The binder covered a surface of the ribonuclease P protein component from Spirochaetaceae made up of helical segments near the N terminus, an exposed loop and the strands beside that loop. The binder was a nanobody (VHH) of 121 residues, numbered here sequentially along its chain rather than by an antibody scheme.

Target sequence: MRKNLTKAEILRSKPEISIVFSSKVVYRTQGLHLRIVENDLGWSRVLFTTPRMFRGAVARNRARRHVREVYRLIKGQLRGHYDMAFVLYPGLYEFSDRFLQVETLLRRAEAIPQS

Starting nanobody: EVQLVESGGGLVQPGGSLRLSCAASGSTFSIASSAWYRQAPGKGRELVAGIDTLGYTNYADSVKGRFTISRDNAKNTLYLQMNSLRPEDTAVYYCAFRLVRLDTNKPKRYWGQGTLVTVSS

Computed backbone of the complex, before any changes:
């Protein structure tokens, strides 16, 4: 099953990232924030980042790995084509916690179906 | 101020080719992405092709293999090469740029005024 994140699906250039972080609407839950905008490309792109206060390279890498994998599982449900930035906050979160965080925010943004 | 100037539309027979151009000029900016849209009479505006800052592209299914989006970063110019044109490609074509103004770091989407492409015998 091809759910891998391709290089084209990674949001990485400064002007593209700036557009996403200029969004006035931020979706927040404990442990995760999301900024999301529609794009003009016909495919979705994503960035996973940690704030400066998130200490520990191992902990940051684990959080990024979990949220990236959750996104890979959910991206097939996206209703549109978006540029997205997930800001990952520290905490004792397992994979299932990160799944709920991502799912909740994408539902609030109406980017995936409600059920 | 940023201005988009489109050119290259016109009347062409089925099977023919046209190349559209869209040049961006004005204030200092960084281009984040560019796209061509089209709007046929009585229909909504639809995405034809998009290109990001890294050169990754996507095409509407109806134009894959016939149309090619490209850009010249030195000239801030977007192109759409349209080959094997069909009557259903008849539309007003619009370029769109998403950019960030360097003086304010504010993003803005700019549209061209449109150029008509008519594919008819």
């Amino acid at each position: 099953m091809r759910k891998n994140l391709t290089k084209a699906e990674i949001l990485r250039s400064k002007p593209e990232i700036s557009i996403v972080f200029s969004s006035k609407v931020v979706y927040r839950t404990q442990g995760l924030h999301l900024r999301i905008v529609e794009n003009d490309l016909g495919w979705s792109r994503v960035l996973f980042t940690t704030p400066r206060m998130f200490r520990g390279a191992v902990a940051r890498n684990r959080a990024r790995r979990h949220v990236r994998e959750v996104y890979r599982l959910i991206k097939g449900q996206l209703r549109g084509h978006y540029d997205m930035a997930f800001v990952l906050y520290p905490g004792l979160y397992e994979f299932s916690d990160r799944f709920l965080q991502v799912e909740t925010l994408l539902r609030r943004a109406e980017a995936i179906p409600q059920s | 101020e940023v201005q988009l100037v489109e050119s290259g539309g016109g009347l062409v027979q089925p099977g023919g080719s046209l190349r559209l151009s869209c040049a961006a000029s004005g204030s200092t900016f960084s281009i984040a992405s560019s796209a061509w849209y089209r709007q046929a009479p009585g229909k909504g505006r639809e995405l034809v092709a998009g290109i990001d800052t890294l050169g990754y592209t996507n095409y509407a299914d109806s134009v894959k293999g016939r149309f090619t989006i490209s850009r010249d970063n030195a000239k801030n110019t977007l192109y759409l090469q349209m080959n094997s044109l069909r009557p259903e490609d008849t539309a007003v074509y619009y370029c769109a740029f998403r950019l960030v103004r360097l003086d304010t770091n504010k993003p803005k989407r700019y549209w061209g005024q449109g150029t008509l492409v008519t594919v008819s015998s």

All structures and reported effects on binding were computational predictions, not experimental measurements. Each design made one swap in the nanobody and was compared with the working design, the best obtained up to that point.

## Design 1: Tyr56 to Ile

Tyr56, in CDR2, lay against the target's Lys7, Ala8 and Trp43. Its swap to Ile was strongly disfavored by the calculation. No reliable binding pose emerged, so new contacts could not be assigned. A branched aliphatic side chain may have fitted this patch less well than the flat ring.

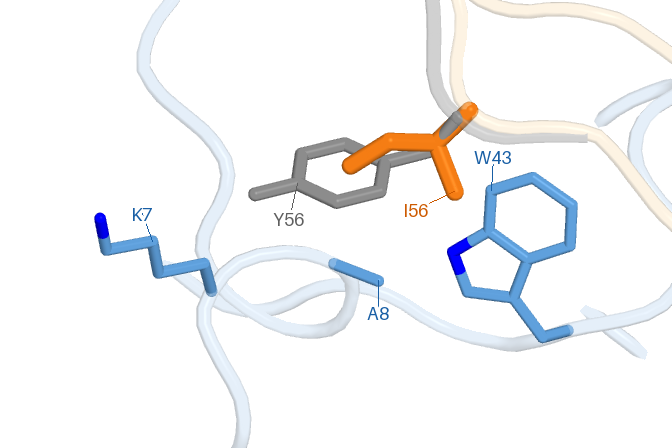
Tyr56 to Ile near the target's Lys7, Ala8 and Trp43, with the old side chain gray, the new one orange and target residues blue. Dashes in these pictures mark polar contacts in a single prediction; the text follows the consensus of the predictions, so the two can differ.

## Design 2: Ala32 to Ser

Ala32, in CDR1, contacted the target's Pro15, Glu16 and Ile19. With Ser in its place, the modelled interface deteriorated and the pose became uncertain. A hydroxyl may have been costly to bury on this partly nonpolar helix face.

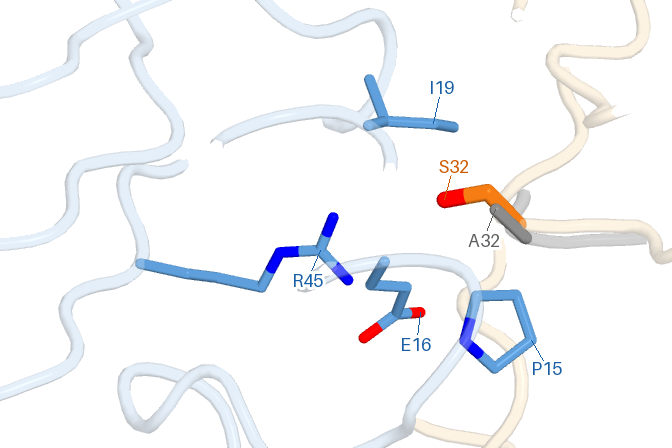
Ala32 to Ser with the target's Pro15, Glu16, Ile19 and Arg45.

## Design 3: Ser30 to Trp

Ser30 of CDR1, which touched the target's Pro15, became Trp. The modelled interface deteriorated sharply. The nanobody could not be placed with confidence, possibly because the large indole lacked room beside the helix.

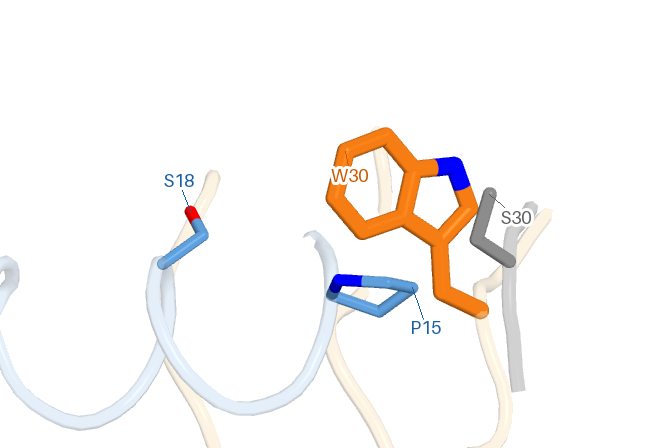
Ser30 to Trp beside the target's Pro15 and Ser18.

## Design 4: Thr57 to Ser

Thr57, in CDR2, only grazed the target's Trp43. The calculation favored its swap to Ser, and this became the working design. Ser57 was equally peripheral, while the nanobody's Ala32 and Val100 lost contact with the target's Ile19. The contacts did not explain the gain.

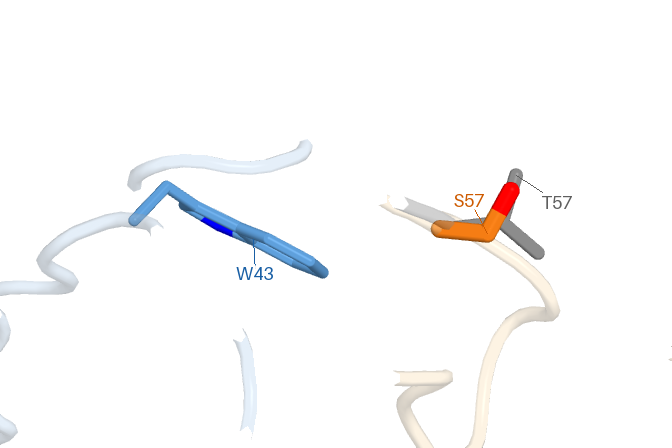
Thr57 to Ser near the target's Trp43.

## Design 5: Tyr56 to Ile

Tyr56, still resting on the target's Lys7, Ala8 and Trp43, was swapped to Ile in the Ser57 background. The calculation again strongly disfavored the change and gave no dependable pose. Trimming the neighboring residue had evidently not made Ile acceptable.

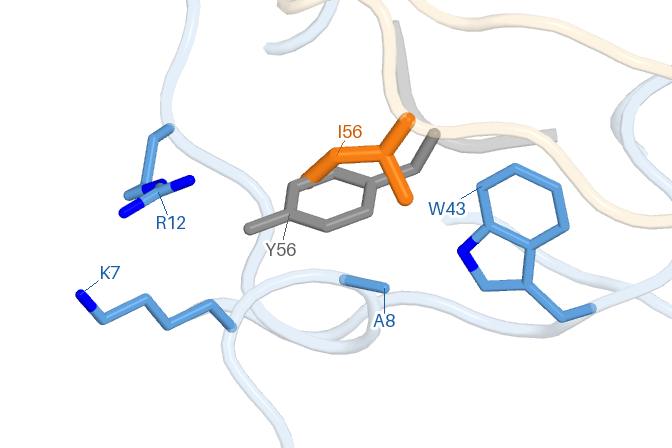
Tyr56 to Ile with the target's Lys7, Ala8, Arg12 and Trp43.

## Design 6: Leu99 to Tyr

Leu99, in CDR3, made marginal contact with the target's Ile19. On its swap to Tyr, the modelled interface deteriorated. Tyr99 was just as marginal, so the contacts offered no explanation, although an effect on the loop's shape was possible.

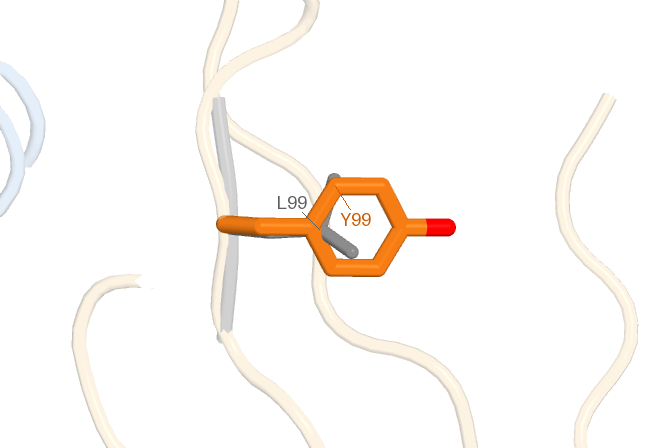
Leu99 to Tyr, with no target residue close enough to be drawn.

## Design 7: Ile31 to Val

Ile31 of CDR1, which brushed the target's Pro15, was shortened to Val. The modelled interface was essentially unchanged, and the swap was not retained. Val31 stayed at the fringe, where one methylene group probably mattered little, and the nanobody's Ala32 regained contact with the target's Ile19.

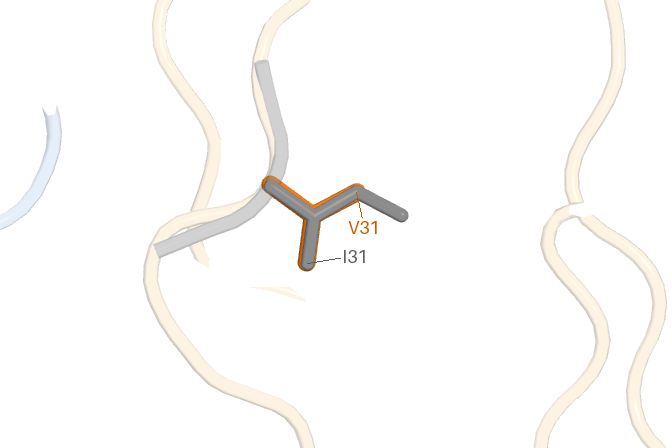
Ile31 to Val, with no target residue near enough to appear.

## Design 8: Arg98 to Ser

Arg98, in CDR3, lay against the target's Asp40, formed a salt bridge with it and hydrogen-bonded to the backbone of Glu38. Ser here was heavily disfavored by the calculation. The pose was unresolved, but a short, neutral side chain could supply neither the reach nor the charge of Arg.

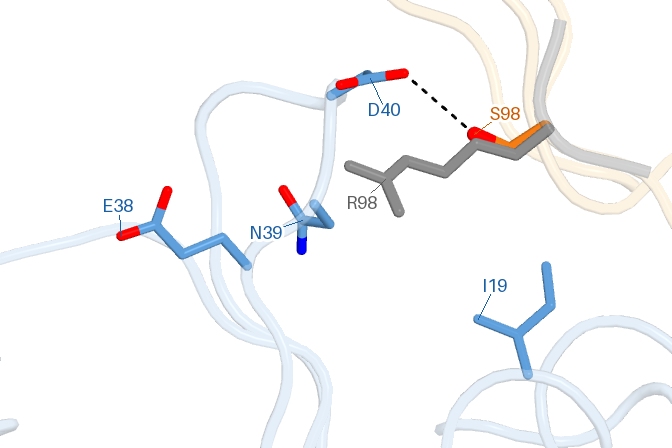
Arg98 to Ser with the target's Ile19, Glu38, Asn39 and Asp40.

## Design 9: Pro107 to Val

Pro107, in CDR3, sat against the target's Ile19 and Ser22. Swapping it to Val made the modelled interface deteriorate markedly. Val107 kept Ile19 but no longer reached Ser22. Elsewhere, the nanobody's Val100 lost the target's Pro15, while its Ala32 gained Ile19. CDR3 may have become less well seated along the helix.

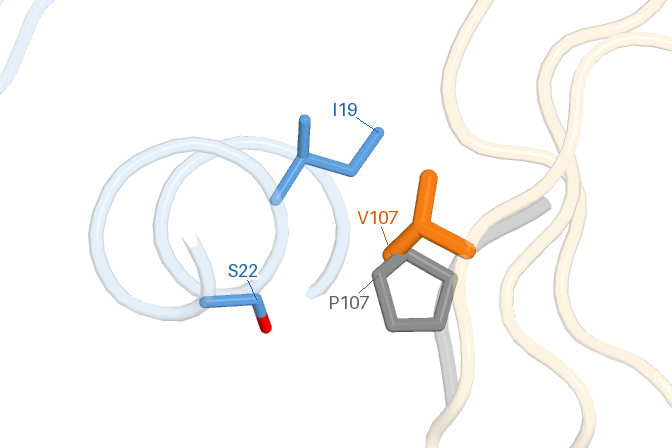
Pro107 to Val beside the target's Ile19 and Ser22.

## Design 10: Tyr56 to Ser

Ser replaced Tyr56, the ring spanning the target's Lys7, Ala8 and Trp43. The calculation disfavored this swap, though less than it had Ile. Ser56 touched only Trp43, and the salt bridge from the nanobody's Asp52 to the target's Arg45 disappeared. A small polar residue apparently allowed a pose but supported CDR2 less well.

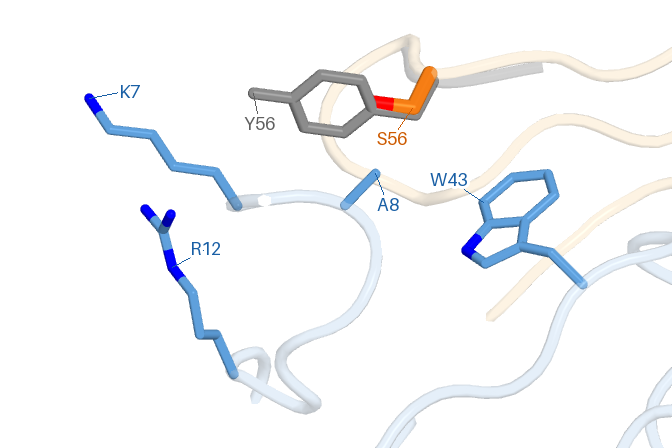
Tyr56 to Ser with the target's Lys7, Ala8, Arg12 and Trp43.

## Design 11: Tyr56 to Leu

Tyr56 was next swapped to Leu at the same target patch of Lys7, Ala8 and Trp43. A large deterioration of the modelled interface followed, with no trustworthy pose. Together with the Ile results, this suggested that hydrophobic bulk alone could not stand in for Tyr.

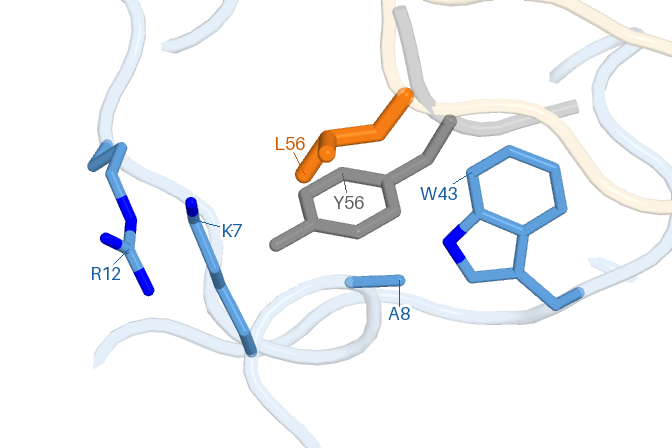
Tyr56 to Leu near the target's Lys7, Ala8, Arg12 and Trp43.

## Design 12: Arg109 to Gln

Arg109, in CDR3, formed a salt bridge with the target's Asp40. Its swap to Gln was strongly disfavored by the calculation, which left the pose in doubt. Gln can donate hydrogen bonds but carries no charge, so loss of the ion pair was the likely cause.

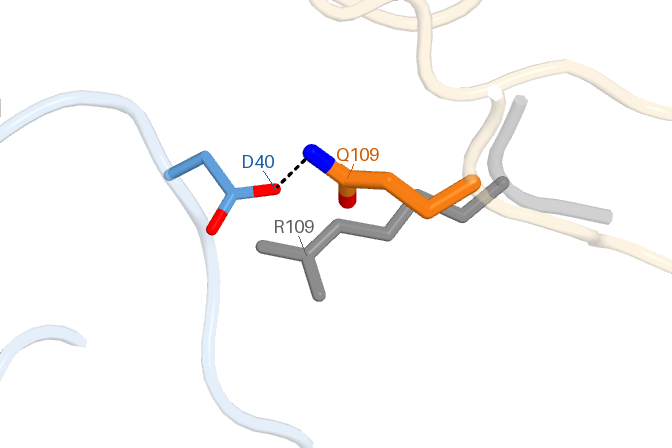
Arg109 to Gln beside the target's Asp40.

## Design 13: Arg109 to Asn

The same Arg109, paired with the target's Asp40, was swapped to Asn. The modelled interface deteriorated severely, and again no convincing pose was found. Neutral amides of either length had fared alike, pointing to a need for a long, positive side chain.

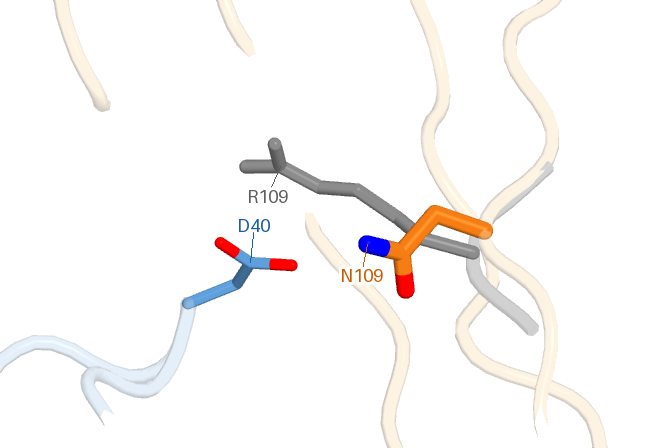
Arg109 to Asn beside the target's Asp40.

## Design 14: Tyr56 to Asn

Asn took the place of Tyr56 against the target's Lys7, Ala8 and Trp43. The calculation showed no clear preference, and the working design kept Tyr. Asn56 lost Lys7 but held Ala8 and Trp43. Its flat, neutral amide may have mimicked part of the ring in a way that Ser, Ile and Leu could not.

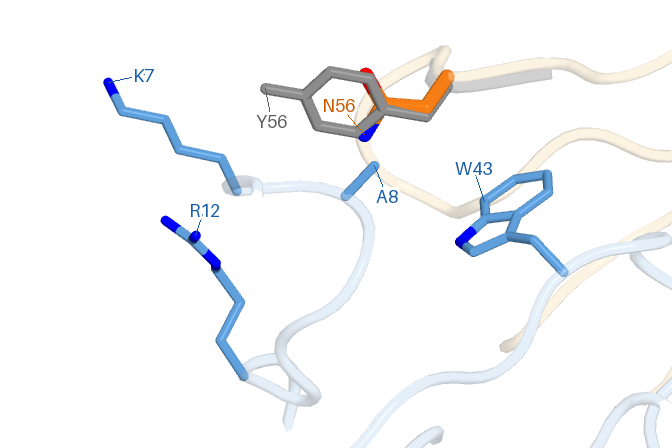
Tyr56 to Asn with the target's Lys7, Ala8, Arg12 and Trp43.

## Design 15: Ser33 to Thr

Ser33, in CDR1, touched the target's Leu41. With Thr there, the modelled interface improved, and the swap joined Ser57 in the working design. Thr33 contacted the target's Glu16 as well as Leu41, although the nanobody's Ser30 lost the target's Pro15. The added methyl group probably filled space between the target's helix and loop.

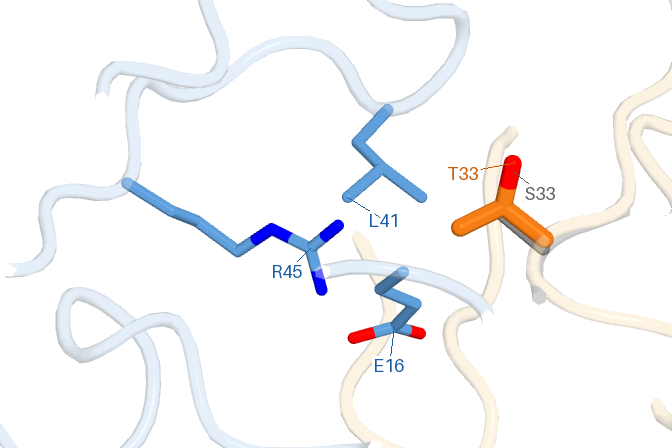
Ser33 to Thr with the target's Glu16, Leu41 and Arg45.

## Design 16: Arg98 to Gln

Arg98, which engaged the target's Asp40 and Glu38 backbone, was swapped to Gln. The calculation disfavored this by a wide margin. Gln98 lost both partners and rested on the target's Ile19, which the nanobody's Val100 also regained. As with Ser, the missing charge and reach were the likely cause, and the added packing did not compensate.

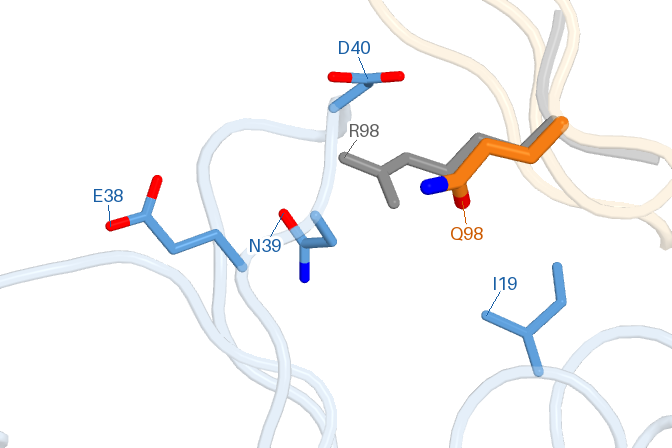
Arg98 to Gln with the target's Ile19, Glu38, Asn39 and Asp40.

## Design 17: Pro107 to Trp

Pro107, lying against the target's Ile19 and Ser22, became Trp. This swap was favored by the calculation and entered the working design alongside Thr33 and Ser57. Trp107 kept Ile19 and hydrogen-bonded to Ser22. The nanobody's Val100 and Arg98 both gained the target's Ile19, and Arg98 exchanged its packing against Asp40 for Asn39 while keeping the salt bridge. Since Pro and Trp reached Ser22 and Val did not, spanning both helix residues appeared more important than proline's rigidity.

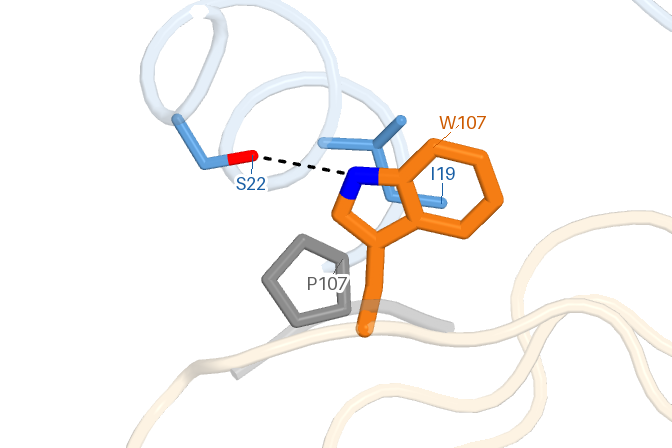
Pro107 to Trp beside the target's Ile19 and Ser22.

## Design 18: Thr53 to Asp

Thr53, in CDR2, hydrogen-bonded to the target's Ser13 and Glu16, with close packing and a backbone hydrogen bond also tying it to Glu16. When it was swapped to Asp, the modelled interface deteriorated. Asp53 kept the bond to Ser13 but lost those to Glu16. It also placed a negative charge near that glutamate, as the nanobody's Asp52 already did, probably adding repulsion.

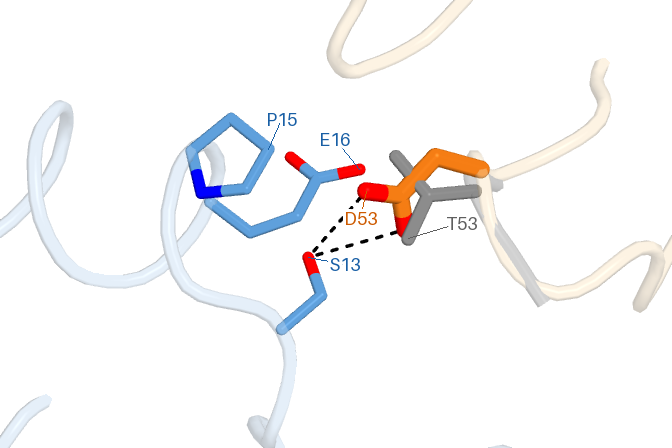
Thr53 to Asp with the target's Ser13, Pro15 and Glu16.

## Design 19: Tyr56 to Asp

Tyr56, still covering the target's Lys7, Ala8 and Trp43, was swapped to Asp. The calculation strongly disfavored the swap and produced no credible pose. Asp resembles the tolerated Asn in shape, so its charge was the likely problem despite the nearby Lys7, although the background had also changed.

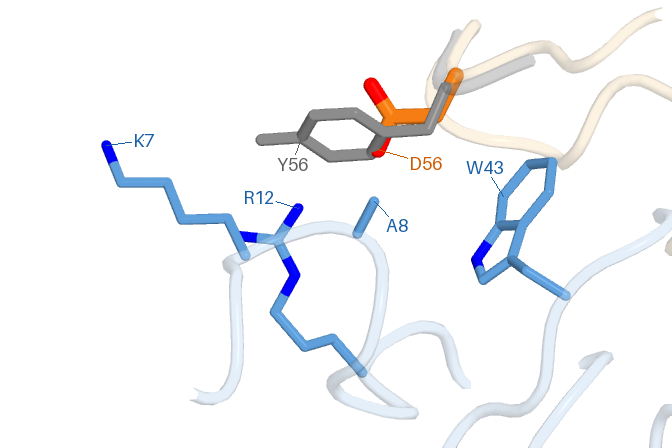
Tyr56 to Asp near the target's Lys7, Ala8, Arg12 and Trp43.

## The resulting nanobody

Design 17 was the best overall, carrying Ser33 to Thr, Thr57 to Ser and Pro107 to Trp. Its interface was modelled with confidence and was strongly favored over that of the starting nanobody.

Final sequence: EVQLVESGGGLVQPGGSLRLSCAASGSTFSIATSAWYRQAPGKGRELVAGIDTLGYSNYADSVKGRFTISRDNAKNTLYLQMNSLRPEDTAVYYCAFRLVRLDTNKWKRYWGQGTLVTVSS

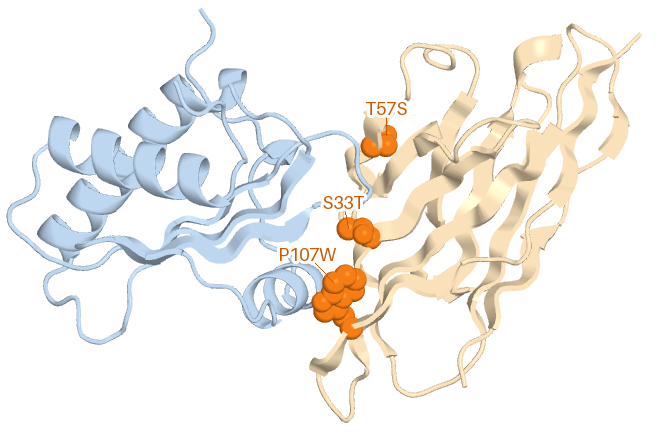
The final complex, with the target pale blue, the nanobody pale orange and the side chains that differ from the start as orange spheres.

## What the predictions favored at this target

The predictions favored long, positive side chains around the target's Asp40. The nanobody's Arg98 and Arg109 both formed salt bridges there, supported by a hydrogen bond from framework Tyr37, and every neutral replacement of either arginine carried a large predicted cost.

Along the target helix from Pro15 to Ser22, the calculation preferred a close fit: small, nonpolar Ala at nanobody position 32, Thr at 33 to bridge the target's Glu16 and Leu41, and Trp at 107 to cover Ile19 and hydrogen-bond to Ser22. In CDR2, it favored a neutral hydrogen-bond donor, Thr53, facing the target's Ser13 and Glu16. Position 56 suited a flat, neutral group with polar character, Tyr or Asn, against the target's Ala8 and Trp43. Ser was preferred to Thr at 57, for reasons the contacts did not reveal.

Besides removing either arginine, the nanobody changes to avoid on these predictions were Asp at 53 or 56, Ile, Leu or Ser at 56, Ser at 32, Val at 107, and aromatic bulk at 30 or 99.